The target is a bacterial polymerase beta nucleotidyltransferase domain-containing protein.

Target sequence: MSFGLSDDVIEKMQQVFSQFPNIKEVVVFGSRAKGNYKEGSDIDLALKGTALNLQTLQNLELKLEELYLPYKIDMVIYKNIANDALKEHIDRVGMVLQK

Starting nanobody, numbered sequentially along the chain: QVQLQESGGGLVQPGGSLRLSCAASGFTFSSYAMYWVRQAPEKGLEWVSTIDENGSRTYYKDSVKGRFTVSRDNAKNTLYLQMNSLKPEDAAQYYCAKEDDYVSYSSLLRLEFFYRGQGTQVTVSS

All structures and changes in binding described here were predicted by computation, not measured.

## Design 1: S56D and R57K

S56D and R57K, both in CDR2, left predicted binding essentially unchanged. Position 56 had no consistent contact with the target as either serine or aspartate. R57 had hydrogen-bonded to the backbone of target R92, and lysine gave that up, which suggested the bond contributed little. The starting nanobody remained the current lead.

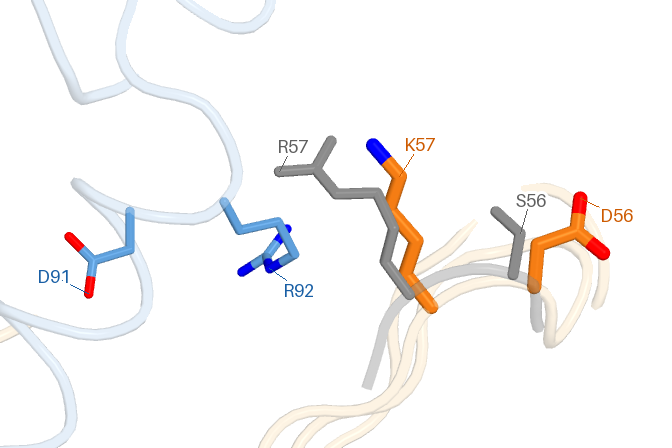
S56D and R57K near target D91 and R92, with old side chains in gray, new ones in orange and target residues in blue. Dashes in these pictures mark polar contacts in a single prediction; the description keeps to bonds found in a majority of the models.

## Design 2: E99D

With E99D in CDR3, the modelled interaction got much weaker. E99 had rested against target K34 and formed salt bridges with both K34 and R92, whereas the mutant could not be placed reliably on the target. Aspartate keeps the charge but is one methylene shorter, so it probably could not reach both partners.

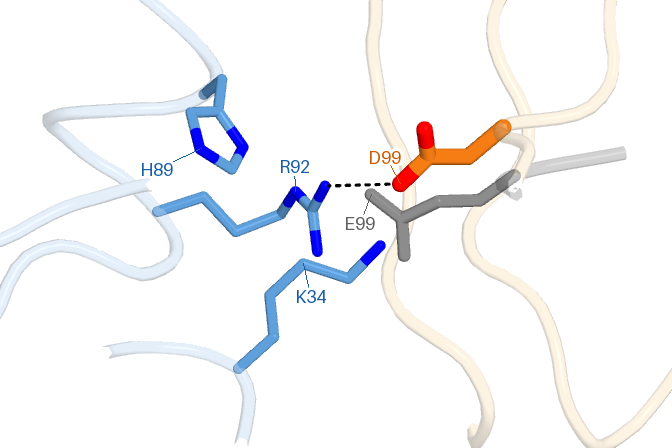
E99D with target K34, H89 and R92.

## Design 3: V103P

The CDR3 mutation V103P improved predicted binding. Valine had packed against target K34 and H89 while its backbone hydrogen-bonded to target S31. Proline kept that packing and the backbone-to-backbone bond, and also fitted against target G30 and S31. Another bond to S31 disappeared, as did one between binder T50 and target E88. The closer fit, perhaps helped by the ring stiffening the loop, apparently outweighed those losses. This became the current lead.

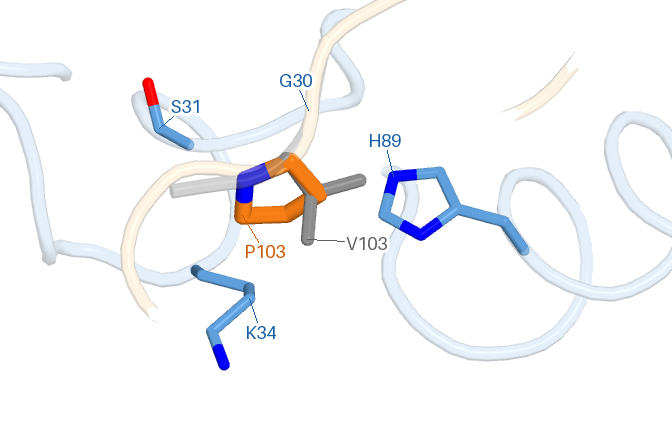
V103P among target G30, S31, K34 and H89.

## Design 4: E99Q

E99Q was predicted to bind far worse than the current lead, and no convincing complex emerged. Glutamine has about the reach of glutamate but no charge, so it cannot replace the salt bridges to target K34 and R92. Length alone did not seem to be enough here.

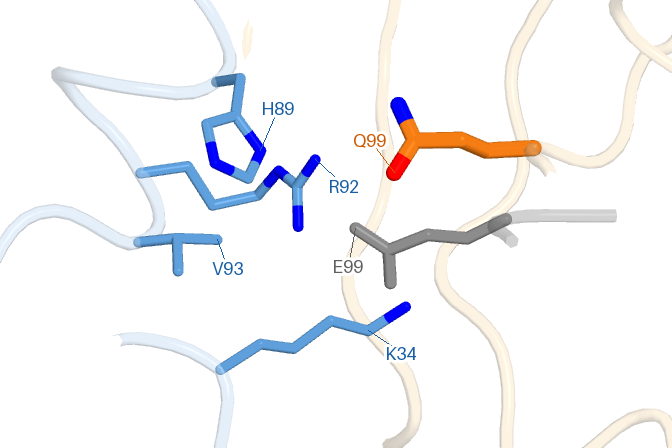
E99Q beside target K34, H89, R92 and V93.

## Design 5: R57E

R57E made no appreciable difference to predicted binding and was not kept. The hydrogen bond from position 57 to the backbone of target R92 vanished, while binder T50 regained its bond to target E88. That even a charge reversal was tolerated pointed to a peripheral role for position 57.

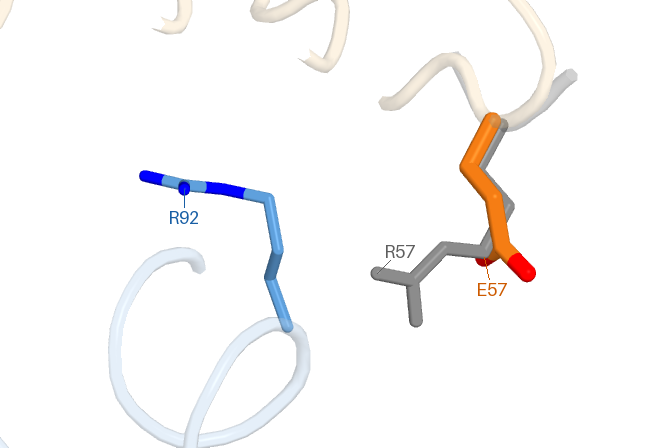
R57E next to target R92.

## Design 6: L108I

L108I in CDR3 made the modelled interaction stronger. In the current lead, leucine had touched target L86 and H89. Isoleucine kept both and also reached target F29 and A85, and the bond from binder T50 to target E88 returned. The two side chains are isomers, so branching nearer the backbone probably suited the shape of this largely hydrophobic patch. The mutation was carried forward with V103P.

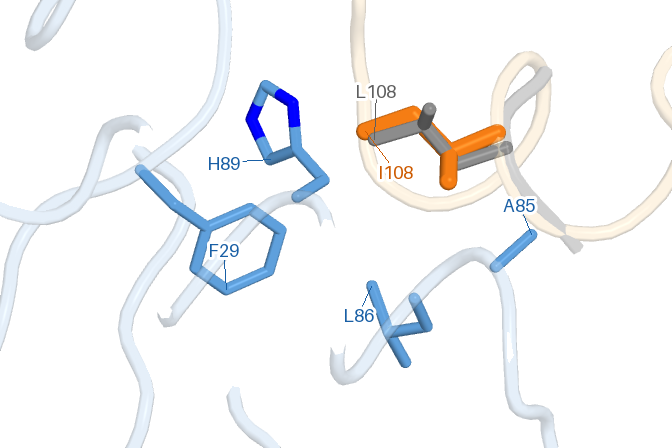
L108I against target F29, A85, L86 and H89.

## Design 7: E99S

Predicted binding was sharply reduced by E99S, which left the nanobody without a well-defined position on the target. Serine is short and neutral, offering neither the reach nor the charge with which glutamate had engaged target K34 and R92. This agreed with the aspartate and glutamine results.

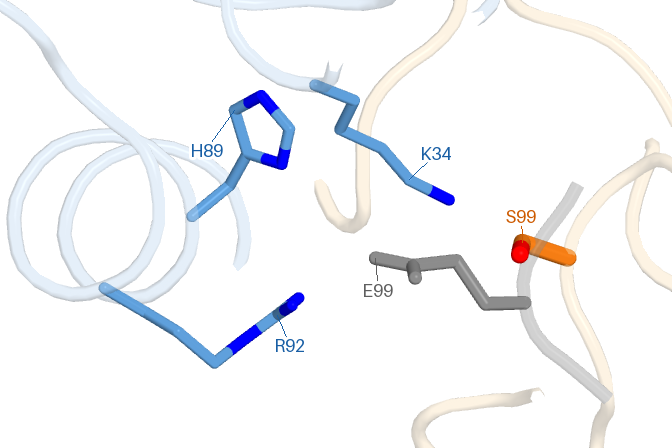
E99S overlaid on the earlier design's pose, with target K34, H89 and R92.

## Design 8: D100E and L111N

Together, D100E and L111N in CDR3 improved predicted binding, and both entered the current lead. D100 had only grazed target K34, and E100 made no lasting contact. L111 had brushed target A85, while N111 lightly touched N83 and A85. Elsewhere, binder Y105 gained packing against target V76, and binder Y35 lost its hydrogen bond to target R92. These small shifts did not clearly explain the gain, and neither mutation could be credited alone.

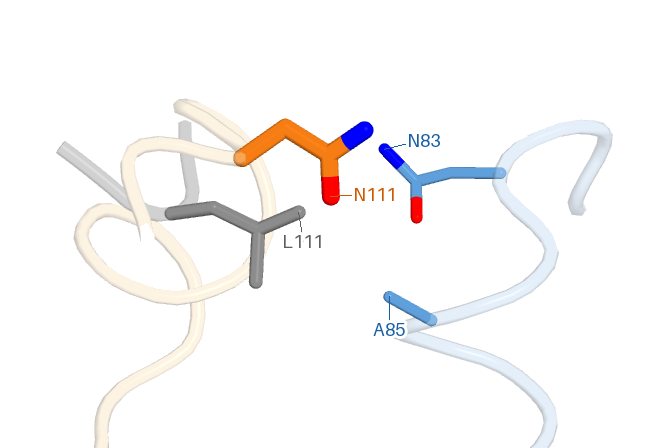
L111N near target N83 and A85.

## Design 9: Y102H and Y105D

The CDR3 pair Y102H and Y105D weakened the modelled interaction greatly, leaving no trustworthy binding geometry. Y102 had lain along target N36, Y37 and K38. Y105 had covered target F29, D74, V76 and L86, with its backbone bonded to target D44. Aspartate at 105 would remove hydrophobic surface and bring a negative charge near target acids. That was a plausible cause, though the smaller ring at 102 may also have mattered.

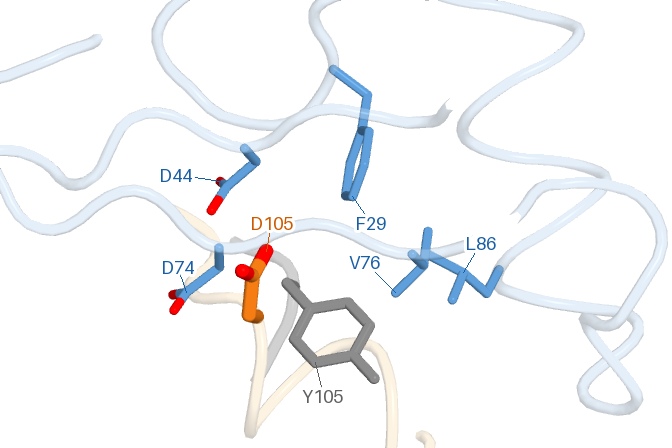
Y105D with target F29, D44, D74, V76 and L86.

## Design 10: A33E and P103T

Combining A33E in CDR1 with P103T gave a design predicted to bind much worse. Its placement was too uncertain to read new contacts from. A33 had sat just within reach of target R92, and P103 had nestled against target G30, S31, K34 and H89. Threonine may have loosened that fit, or glutamate may have crowded the area around target R92; the two effects could not be separated.

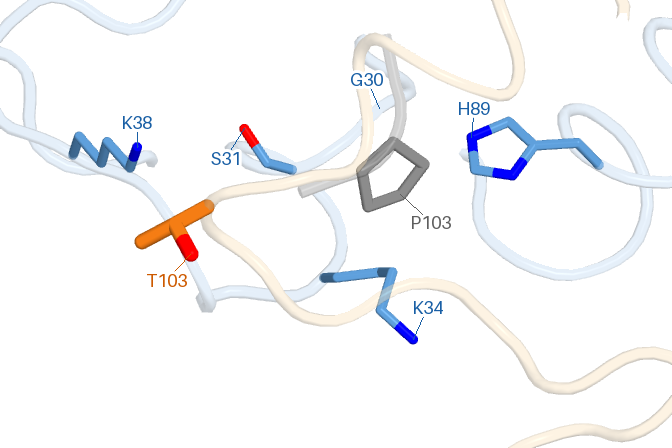
P103T overlaid on the earlier design's pose, with target G30, S31, K34, K38 and H89.

## Design 11: F113L

F113L, near the end of CDR3, reduced predicted binding. Phenylalanine had made only glancing contact with target A85, and leucine made none that persisted. So small a loss hardly explained the result. The aromatic ring may instead have helped support the conformation of the loop.

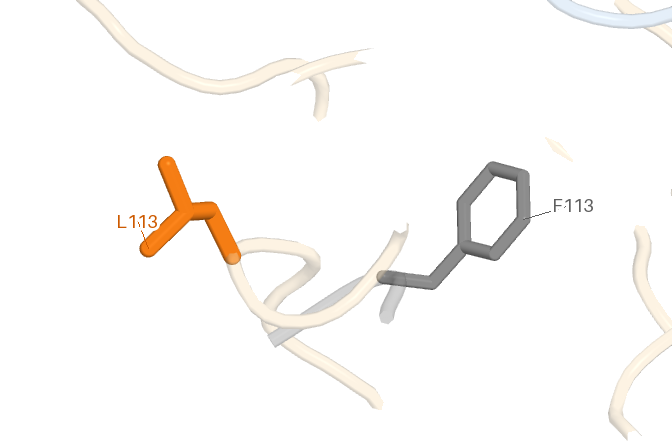
F113L with the old binder overlaid on the new pose and no target residue close enough to draw.

## Design 12: E99Q and P103N

The modelled interaction got far weaker with E99Q and P103N, and no dependable complex was found. The pair removed both the charge that engaged target K34 and R92 and the ring that fitted against target G30 and S31. E99Q had already caused a large drop alone, so this said little about asparagine at 103.

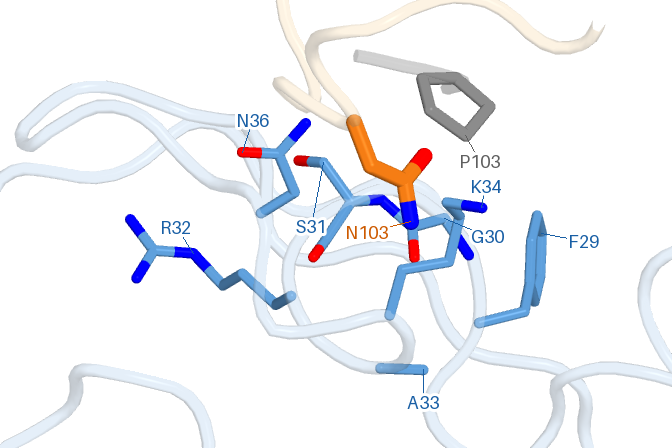
P103N overlaid on the earlier design's pose, with target F29, G30, S31, R32, A33, K34 and N36.

## Design 13: Y35F and Y105W

Y35F in CDR1 and Y105W together reduced predicted binding substantially. Position 35 stayed in light contact with target E88 and R92. Tryptophan kept the packing partners of Y105 and added target M75, but the backbone bond to target D44 was lost. Binder Y102 and P103 also slipped away from target Y37 and G30, respectively, although binder L109 and N111 gained hydrogen bonds to target N83. The bulkier ring may have displaced CDR3, but a cost from the missing hydroxyl at 35 could not be excluded.

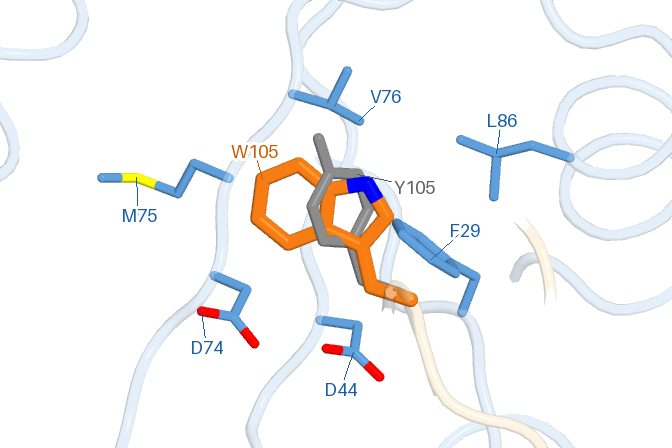
Y105W among target F29, D44, D74, M75, V76 and L86.

## Design 14: S104D

With S104D in CDR3, the nanobody was predicted to bind worse. Serine had sat at the edge of target D42 and D44, and aspartate put a negative charge close to D42. Binder Y105 lost its backbone bond to target D44, while binder L109 gained one to target N83. Repulsion from this acidic patch was the likeliest explanation.

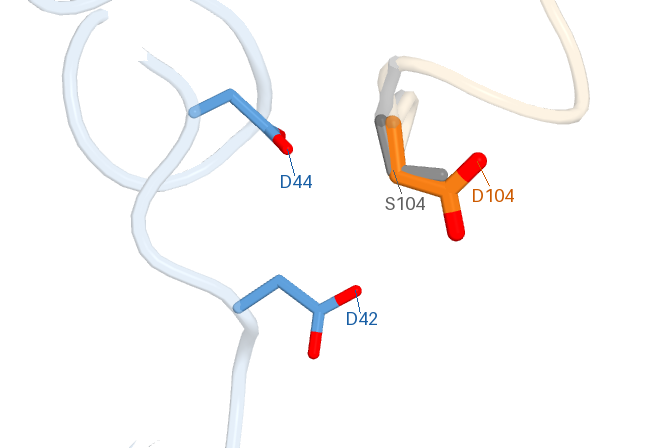
S104D beside target D42 and D44.

## Design 15: I108M and N111D

I108M with N111D weakened the modelled interaction. Methionine still touched target L86 and H89 but lost A85, and aspartate gave up the light contacts of N111 with target N83 and A85. Binder Y102 also lost target Y37. A restored bond from binder Y35 to target R92 and packing of binder F113 against target A85 did not compensate. Flexible methionine may have fitted less well than isoleucine, or the new charge may have been unwelcome near target D84.

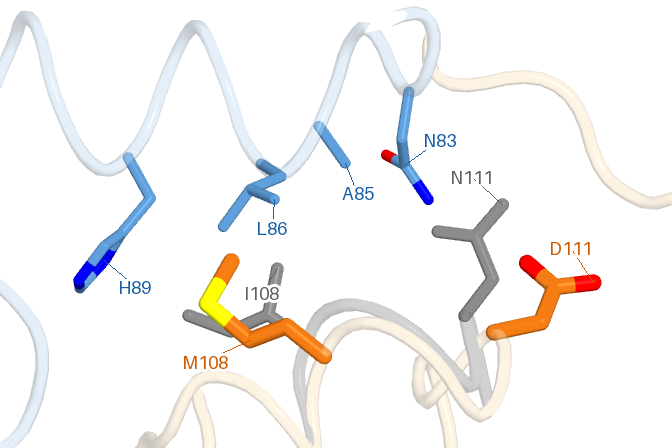
I108M and N111D with target N83, A85, L86 and H89.

## Design 16: A33G and Y102F

Predicted binding fell steeply with A33G and Y102F. Glycine lost the faint contact between A33 and target R92. Phenylalanine stayed against target N36 and K38 but no longer met Y37, and binder Y105 lost its backbone bond to target D44. The tyrosine hydroxyl may have helped seat CDR3, and glycine may have made CDR1 more flexible, but neither mutation was tested alone.

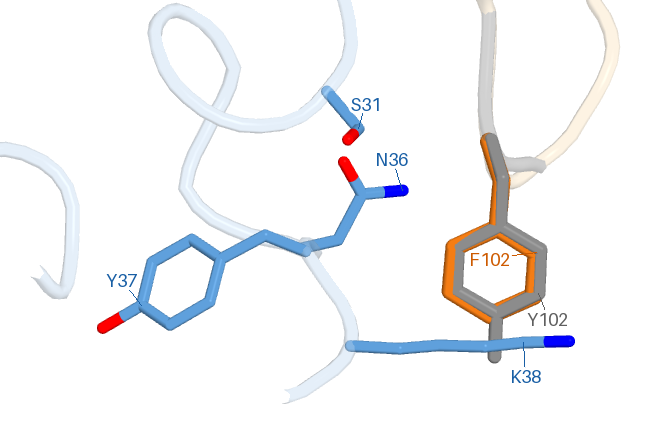
Y102F near target S31, N36, Y37 and K38.

## Design 17: R57K

On its own, R57K left predicted binding about where it was. Arginine had leaned on target R92 and bonded to its backbone, while lysine held no regular contact. As in designs 1 and 5, these interactions looked dispensable. The current lead was still design 8.

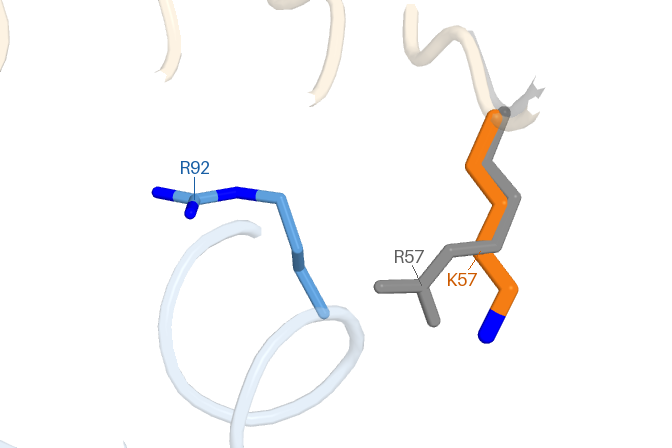
R57K next to target R92.

## Design 18: Y105L and S106R

The neighbouring CDR3 mutations Y105L and S106R strengthened the modelled interaction, and both were kept. Leucine preserved the packing against target F29, D74, V76 and L86 and the backbone bond to D44, so those contacts did not require an aromatic ring. S106 had made no stable contact, but arginine formed salt bridges with target D42 and D74. It also lay against target K72, despite their like charges. The new salt bridges were an appealing explanation, although leucine may have contributed too.

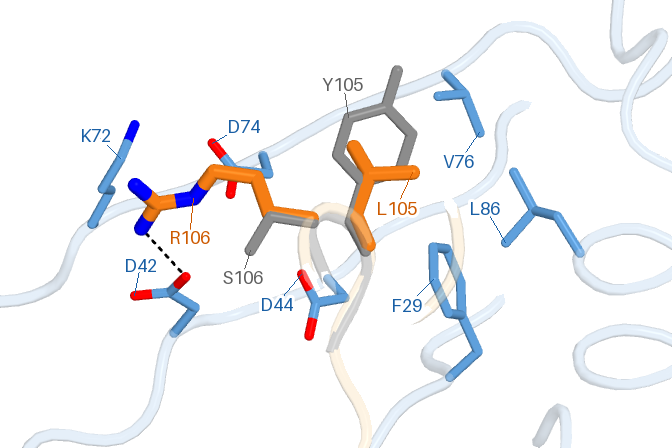
Y105L and S106R with target F29, D42, D44, K72, D74, V76 and L86.

## Design 19: Y59R

Y59R in CDR2 was predicted to bind worse than the current lead and was dropped. Tyrosine had packed against target E88 and R92. Arginine kept both contacts, added target D91 and hydrogen-bonded to its backbone, so the contacts alone did not explain the decline. A neutral aromatic ring may simply have been a better neighbour for target R92 than a flexible, positive side chain.

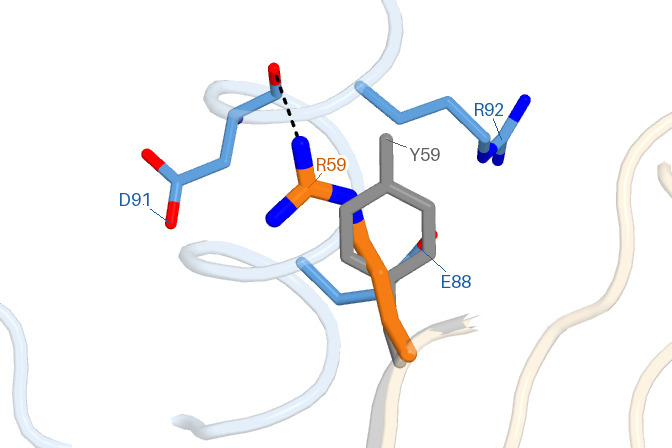
Y59R beside target E88, D91 and R92.

## The final design

The best overall was design 18, which carried D100E, V103P, Y105L, S106R, L108I and L111N. It was predicted to bind far better than the starting nanobody, and its interface was modelled with confidence.

Final sequence: QVQLQESGGGLVQPGGSLRLSCAASGFTFSSYAMYWVRQAPEKGLEWVSTIDENGSRTYYKDSVKGRFTVSRDNAKNTLYLQMNSLKPEDAAQYYCAKEEDYPSLRSILRNEFFYRGQGTQVTVSS

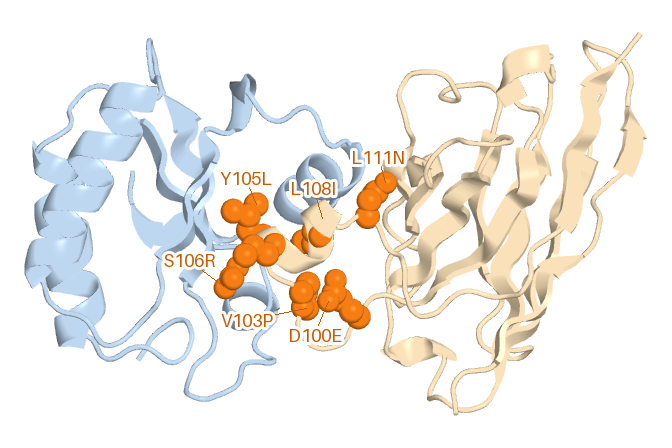
The whole final complex, with the target in pale blue, the binder in pale orange and side chains that differ from the start as orange spheres.

## What the predictions favored

CDR3 carried most of the interface. The clearest preference was for glutamate at binder position 99, apparently for both its charge and its reach to target K34 and R92. The predictions also favored proline at 103 against target G30 and S31, and isoleucine at 108 against target A85, L86 and H89. Leucine at 105, over target F29, V76 and L86, did well in combination with arginine at 106, facing target D42 and D74.

Binder Y102 and F113 were best left alone, although Y102 was only changed in pairs, and E100 and N111 were favored together for unclear reasons. Outside CDR3, binder W47, T50, Y59 and K61 lined the target helix from D84 to R92. Tyrosine was preferred to arginine at 59, while the other three were never varied. Binder position 57 tolerated either charge.

The predictions argued against shortening or neutralizing E99 and against placing an acid at 104, near target D42. With less certainty, since these came in pairs, they also disfavored aspartate or bulky tryptophan at 105, methionine at 108, and threonine or asparagine in place of the proline at 103.